Designing a minibinder against an ester cyclase

The target is an ester cyclase from the Terrabacteria group, and the sequence used here may be one domain of the protein. Its binding site is a face of beta sheet bordered by loops and short stretches of helix.

Target sequence: MDAHRNKQNLQRLYDEVMNDHRVDAADELITPDRPDHDPNLPPEFTEGREGFKRLFEMFIEAFPDLSFRNEHMVAEGDLVAAHSLMRGTHRGAFMGIPPTGRSFSVYASDVCRFTDDGLISEHWGVFDMGSLMGQLGVSPPDRA

The starting binder is a minibinder of 70 residues: MSKPKFDFEEFLRPNYENYAKQFLRIERIASKDEGISEETVELLFEFAQQLSEIFEKNGYDLEEFLRRLR

Co-folded model of the target and the binder:
Amino acid sequence: MDAHRNKQNLQRLYDEVMNDHRVDAADELITPDRPDHDPNLPPEFTEGREGFKRLFEMFIEAFPDLSFRNEHMVAEGDLVAAHSLMRGTHRGAFMGIPPTGRSFSVYASDVCRFTDDGLISEHWGVFDMGSLMGQLGVSPPDRA
Amino acid sequence: MSKPKFDFEEFLRPNYENYAKQFLRIERIASKDEGISEETVELLFEFAQQLSEIFEKNGYDLEEFLRRLR
Repeated sequence: MDAHRNKQNLQRLYDEVMNDHRVDAADELITPDRPDHDPNLPPEFTEGREGFKRLFEMFIEAFPDLSFRNEHMVAEGDLVAAHSLMRGTHRGAFMGIPPTGRSFSVYASDVCRFTDDGLISEHWGVFDMGSLMGQLGVSPPDRA
Repeated sequence: MSKPKFDFEEFLRPNYENYAKQFLRIERIASKDEGISEETVELLFEFAQQLSEIFEKNGYDLEEFLRRLR
């Protein structure tokens, strides 16, 4: 069943790439030109599979213990939606902010469209950025 | 009284809007088939609770955001 296979493939992305930090495993899971519709991302992070890899490498550099635990995953047609718990410890620079040593635990959500062959071809993502910044004890950059 | 060129609300507002849009997107996914699963009901309920808490904590009106997005 396509929906079951698509859920399994999204779980592989979480397990292999997002939790084991094997970023190049994305080459087996995501189409080269995958659009990303997260409005909070700079353009260099939304340019297909390579944009995703750049974004995720930035995240794991800042949070070497970054992890995602799926709480729920539902599928319909060629779409899979997940609701996950995202955790990390701020040990590297993050968007110009020096490491604080603090930990965070926030919810994230991903909706992915899949090709007939089970590859992720489109993504809508969000995480609770406000809570993350608050838990790290940081504020947005101040621009005089 | 001097303020920064952008504030915490303006920096995070697109994030809150994206959170509300994601909830609606998942709700539409869940409503397309008969026999909505217990897991799907639980996901939507938990997401709605979290969304409500985020908006209340930050002084935003969730109903207003959802109404504008529908």

All structures and binding outcomes here come from computational prediction, and none has been measured.

The binder lays two helices on the site. The first runs past target residues V126, W124 and V111, and the second passes target residues H72, H83 and Y107. Mutations are always in the binder, and each design is built on and compared with the best design so far.

We begin with K5D and Q22R. K5 lies in the binder's opening loop with no steady target contact, while Q22, in the first helix, hydrogen bonds to the backbone of target S109 and W124 and packs against V126. The design underperforms badly in silico and is dropped. The model cannot place it reliably; arginine may be too long for the space glutamine fills, though either mutation could be responsible.

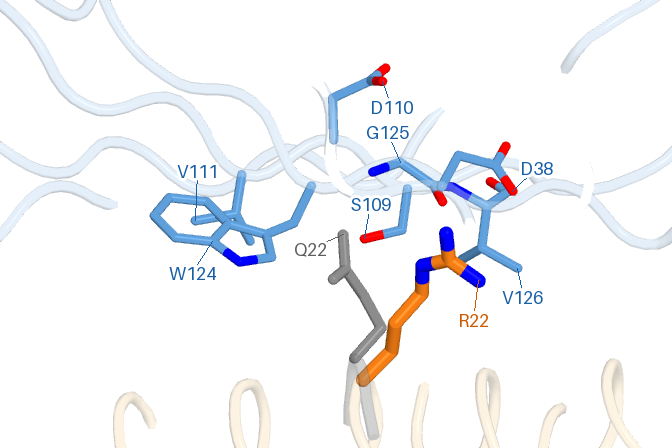
Q22R laid onto the earlier pose near target S109, W124 and V126, with the old side chain gray, the new one orange and target residues blue. Only one of the repeated predictions is pictured each time, with dashes for its possible hydrogen bonds; the discussion ignores those that don't recur across predictions.

The next design pairs K5L with R25Q. K5 is the same loosely placed loop residue, and R25, in the first helix, lies against target V111 and W124. The predicted loss is large, and both are discarded. No dependable pose emerges, but glutamine may cover the tryptophan less well than the long arginine does.

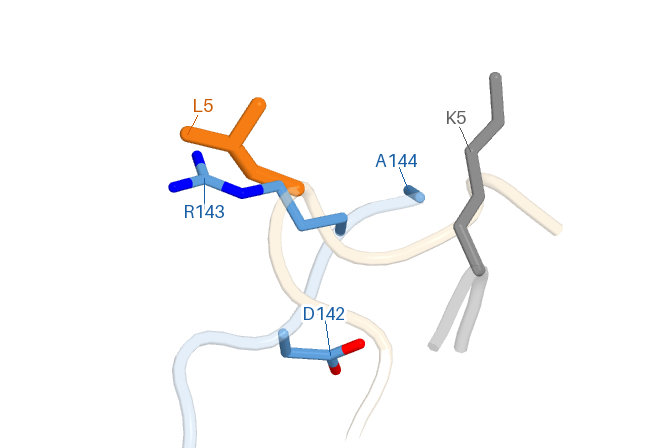
K5L laid onto the earlier pose, with target D142, R143 and A144.

Q22K and F47L alter one residue in each helix. Q22 bonds to the target's sheet, and F47 rests on target H83 and S109. By the score this design is far inferior, so it is set aside. Its placement is uncertain. Lysine cannot accept a hydrogen bond as an amide can, and leucine lacks a flat ring, so either could matter.

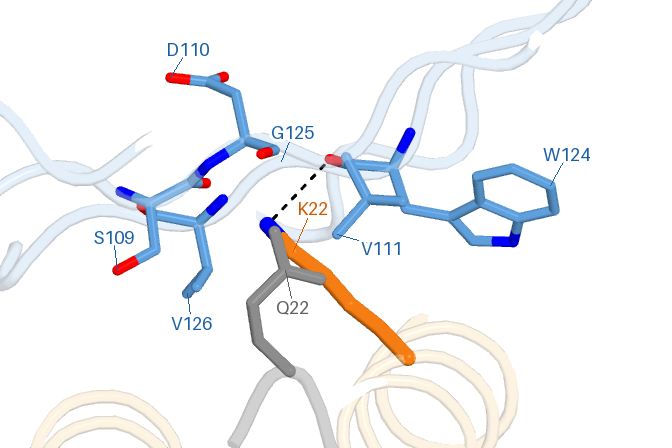
Q22K with target S109, W124 and V126.

F8V and F47S shrink two phenylalanines, one touching target P140 from the start of the first helix and the other covering H83 and S109. A steep predicted loss follows, and neither is kept. The model settles on no arrangement, plausibly because so much nonpolar surface is gone.

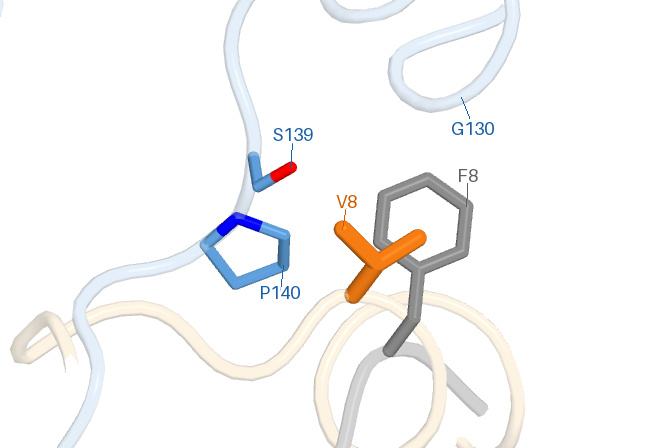
F8V laid onto the earlier pose, with target G130, S139 and P140.

Now consider F6M with F47R. F6 reaches target P141 from the opening loop, and F47 lies over H83 and S109. This pair also underperforms heavily in silico and is dropped. There are no trustworthy contacts to read, although burying an arginine's charge would be expected to be costly.

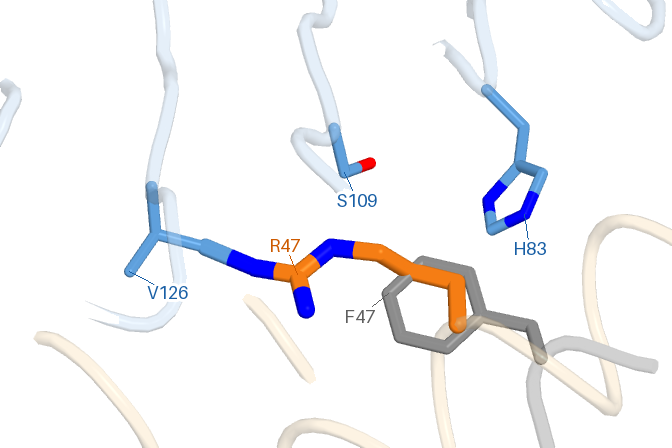
F47R with target H83, S109 and V126.

Y19F and Q22D both fall in the first helix. Y19 hydrogen bonds to the backbone of target Y107 and lies along V126, F127 and D128, while Q22 bonds to S109 and W124. The result is much inferior by the score and goes no further. The pose is unresolved. Aspartate is shorter than glutamine and has no donor group, but the two mutations cannot be separated here.

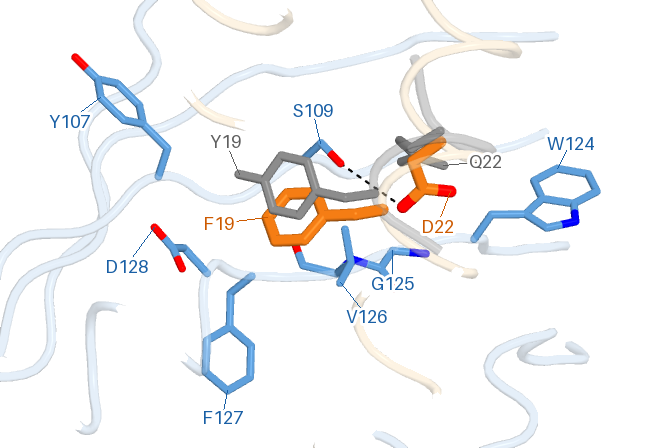
Q22D and Y19F with target Y107, S109, W124 and V126.

F11Y and F47Y each add a hydroxyl. F11, in the first helix, only grazes target M129, whereas F47 sits against H83 and S109. The model predicts a large loss, and both are rejected. It finds no convincing complex, perhaps because a hydroxyl lacks room or a partner.

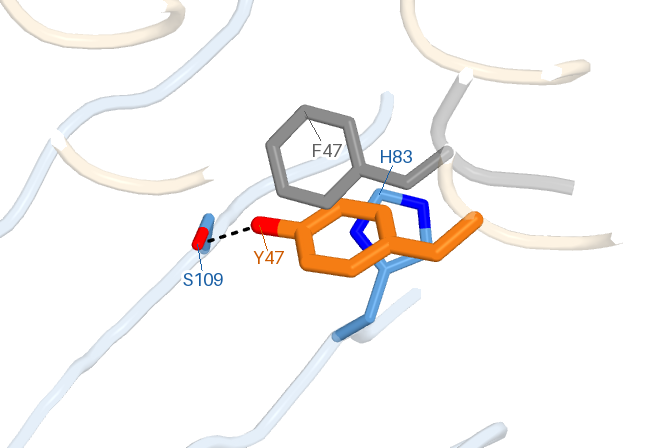
F47Y with target H83 and S109.

In the second helix come Q50L and I54H. Q50 hydrogen bonds to target H83 and touches Y107, and I54 touches D128. The design underperforms by a wide margin in silico and is abandoned. With its placement in doubt, we cannot say which mutation matters.

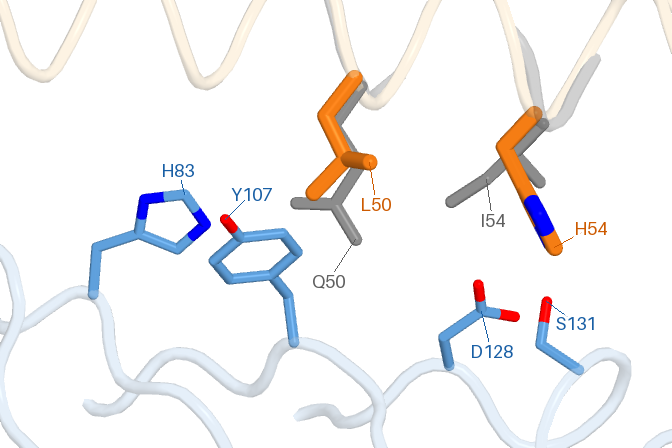
Q50L and I54H laid onto the earlier pose, with target H83, Y107, D128 and S131.

R25Q returns, this time with E46Q. R25 covers target V111 and W124, and E46, in the second helix, hydrogen bonds to target H72. Again the predicted loss is large and the pair is dropped. No pose is reliable. Both designs containing R25Q fare poorly, which casts suspicion on it without isolating it.

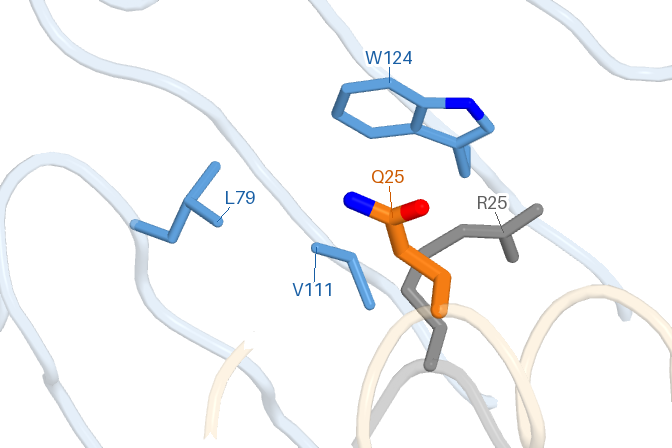
R25Q with target L79, V111 and W124.

Q22M and E42L replace polar residues with nonpolar ones. Q22 makes its bonds to the sheet, while E42, in the second helix, just brushes target H72. The design is inferior by the score, though less severely than the preceding ones, and is not kept. Its contacts are uncertain; methionine roughly matches glutamine in size but cannot supply the amide's hydrogen bonds.

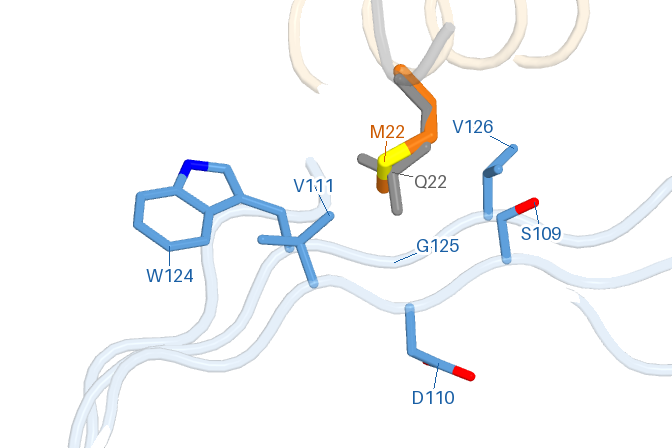
Q22M with target S109, W124 and V126.

E39A is made alone. E39, early in the second helix, lies against target H72 and hydrogen bonds to the backbone of M73. The mutation brings a large predicted loss, so glutamate stays. The model no longer docks the binder with any certainty, suggesting that E39 helps locate this end of the helix in the starting design.

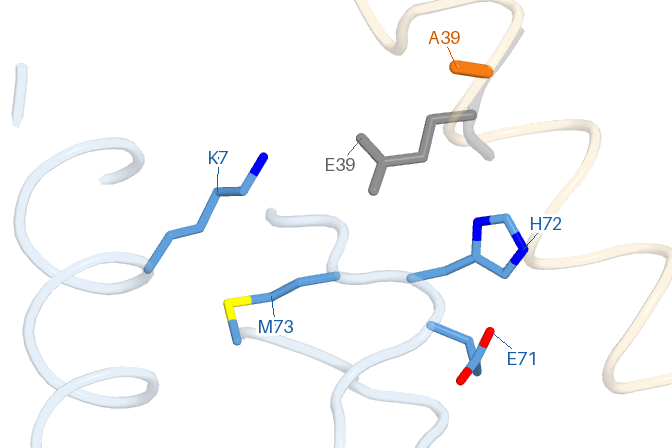
E39A laid onto the earlier pose, with target K7, E71, H72 and M73.

Y19F is next combined with L43M. Y19 bonds to the backbone of target Y107 and lies along V126 to D128, and L43, in the second helix, touches H72, V74 and H83. This design outperforms the start in silico and becomes the best design so far. F19 keeps the ring's packing without the hydrogen bond. M43 retains the leucine's partners and adds target A81 and A82, while binder E39 picks up V74. A longer, flexible side chain probably fills the space above the small alanines, though credit belongs to the pair.

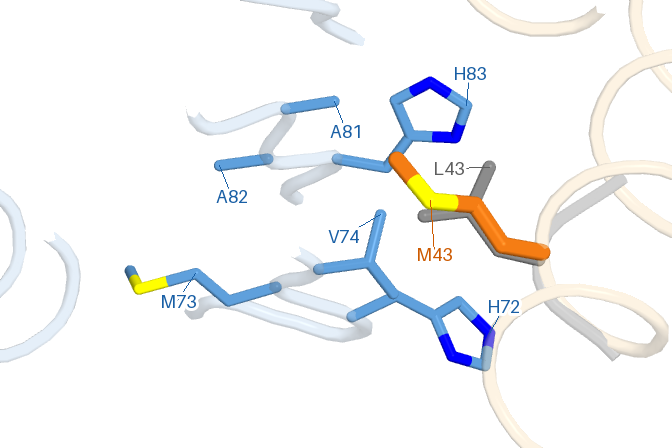
L43M with target H72, V74, A81, A82 and H83.

On this background comes N15L. N15, in the first helix, hydrogen bonds to the backbone of target F127. The variant is far inferior by the score and is discarded. No well-defined pose remains, and a likely reason is that leucine leaves a polar backbone group without its partner.

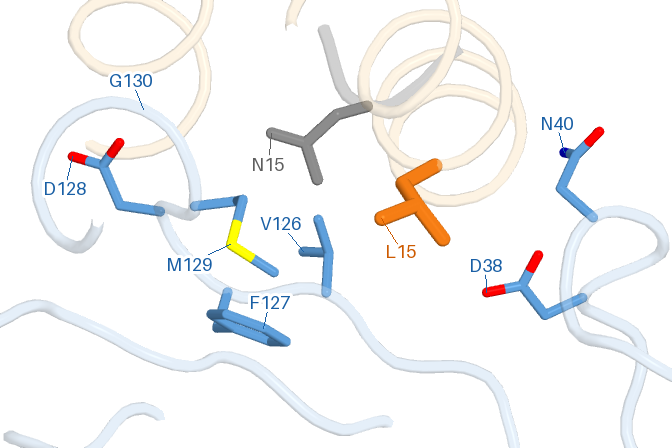
N15L with target N40, F127 and M129.

Q50F changes a residue that at this stage touches only target Y107. The result is a predicted gain, and it is carried forward. F50 lies against both Y107 and D128, and the pose shifts: binder F6 reaches target M133 and binder Y16 bonds to D128, while F8, L12 and N18 lose some packing. An aromatic ring may suit the neighboring tyrosine particularly well, although the shift could also contribute.

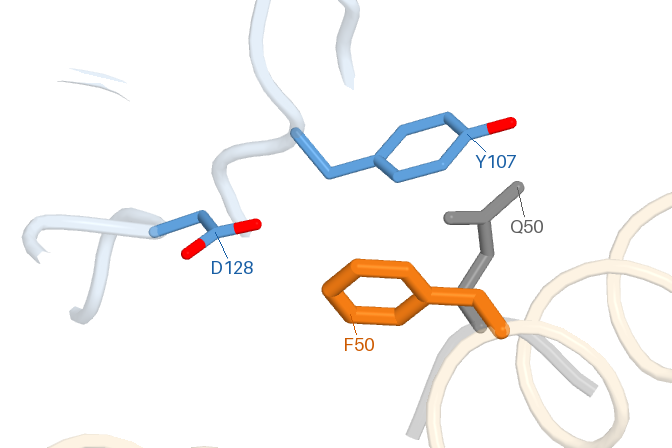
Q50F with target Y107 and D128.

Q22E swaps an amide for a carboxylate. Q22 currently bonds to the backbone of target S109 and W124 and packs among V111, W124 and V126. The design underperforms severely in silico and is rejected. The binder adopts a different pose, in which E22 touches only W124. Glutamate has almost the same shape, so the lost donor and added charge are the likely cause. This agrees with every other replacement of Q22, none of which preserves a neutral amide.

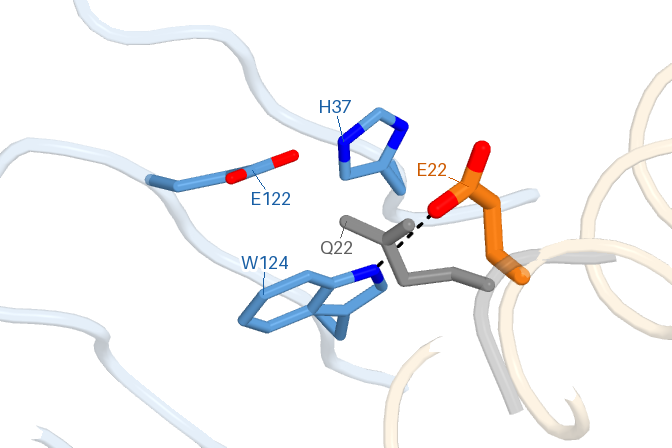
Q22E with target H37, E122 and W124, the old binder laid onto the new pose.

I36V shortens a residue in the loop between the helices that rests on target V74. The design performs about the same in silico, so isoleucine is retained. V36 hardly reaches V74; elsewhere binder N18 regains target V126 and N15 loses its packing on M129. The loop contact appears to contribute little.

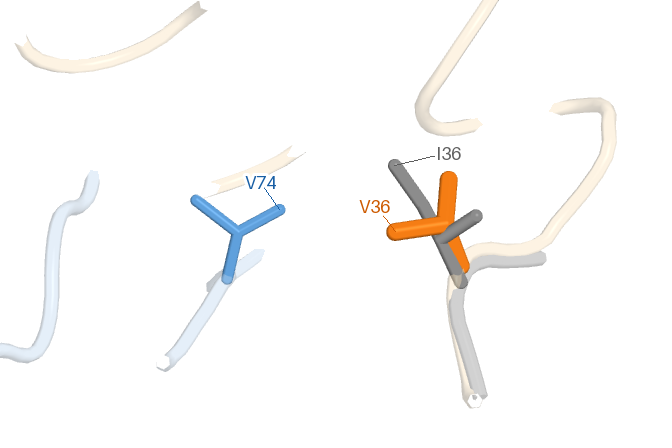
I36V with target V74.

F47W enlarges the ring lying on target H83 and S109. A large predicted loss rules it out. W47 keeps both partners and even hydrogen bonds to H83, while binder D33 loses target A75. These contacts do not explain the loss. Since smaller, charged and hydroxylated replacements also appear in poor designs, the space may fit phenylalanine closely.

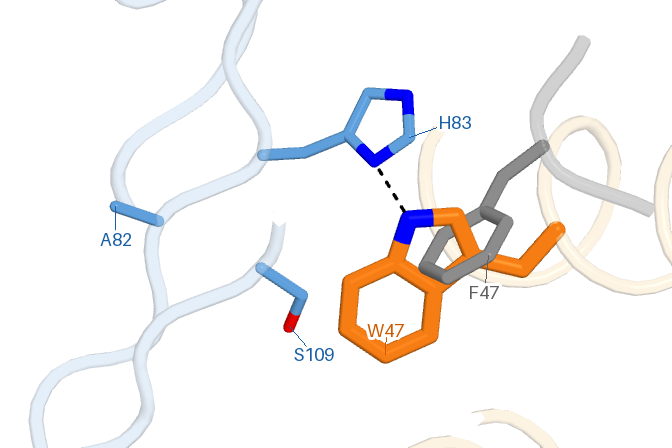
F47W with target A82, H83 and S109.

P4F and F6M both alter the opening loop. P4 skims target P140, and F6 now lies against M133, V138, S139 and P140. The design is inferior by the score and is dropped. F4 finds target I97, but M6 holds only M133. The pose shifts, with gains for binder N18, Q22 and E39 and losses for Y16 and I29. The new contacts may not make up for the ring removed from position 6.

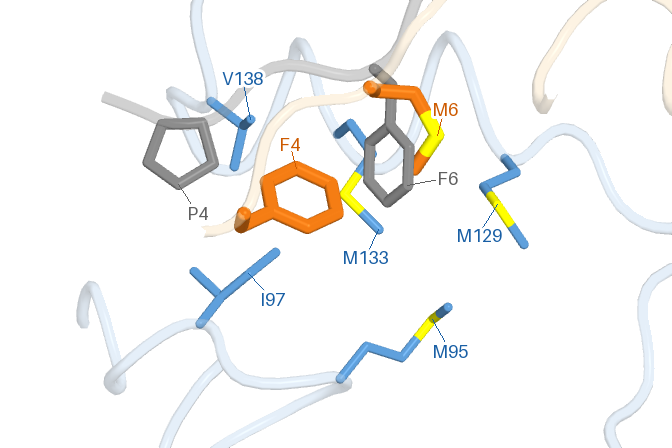
F6M and P4F with target M95, I97 and M133, the old binder laid onto the new pose.

I29M is paired with E46D. I29, late in the first helix, touches target V74, A75, E76 and L79, while E46 no longer has a steady partner. This design outperforms the best design so far in silico, and both mutations are kept. M29 extends to target V80 and A81 as well, and the shorter D46 hydrogen bonds to H72. As the pose shifts, binder F8, N18 and Q22 regain contacts, while N15 and Y16 give some up. Deeper nonpolar packing and a better-placed carboxylate are both plausible causes, and neither is isolated.

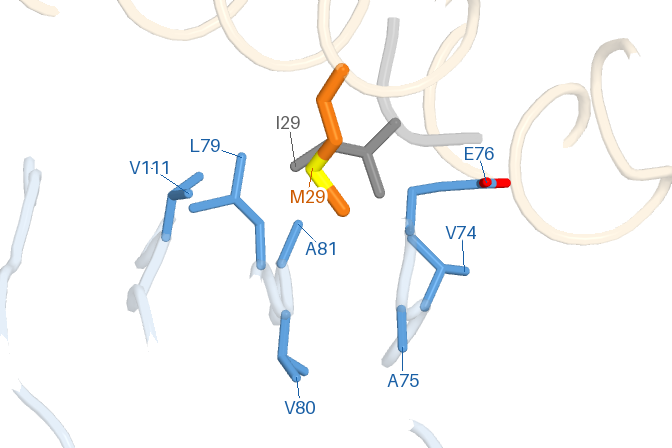
I29M with target V74, L79, V80 and A81.

That design is the overall best, carrying Y19F, I29M, L43M, E46D and Q50F. It is far superior to the start by the score, and its interface is predicted with confidence.

Final sequence: MSKPKFDFEEFLRPNYENFAKQFLRIERMASKDEGISEETVEMLFDFAQFLSEIFEKNGYDLEEFLRRLR

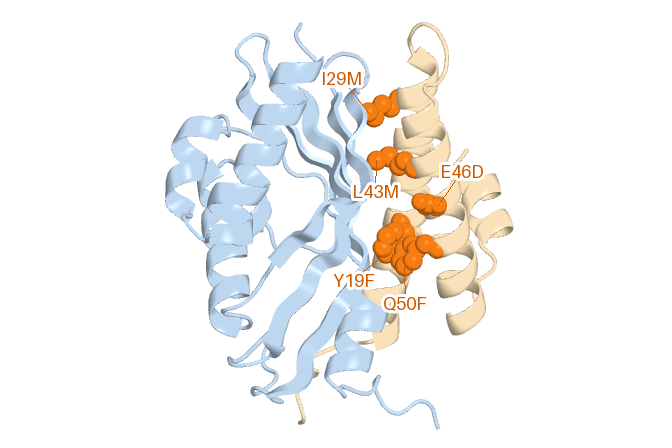
The whole final complex, with the target pale blue, the binder pale orange and the side chains that differ from the start as orange spheres.

What does this target want from a binder? The predictions favor neutral amides facing its backbone: Q22 against target S109 and W124, and N15 against F127, with N18 similarly placed at G125. They favor phenylalanine at binder position 47 over target H83, and at 50 beside Y107, while position 19 accommodates it along V126 to D128. Flexible nonpolar side chains at 29 and 43 appear to suit the patch around target V74 and A81, and a short acid at 46 can pair with H72, although each of these arrived with a second mutation.

The predictions argue against putting a charge at 22, leucine at 15 or a larger ring at 47, and against trimming E39 to alanine, even though E39 has no steady contact in the final model. More tentatively, they favor keeping R25 over target W124 and the phenylalanines at 6 and 8 against the target's methionines and prolines.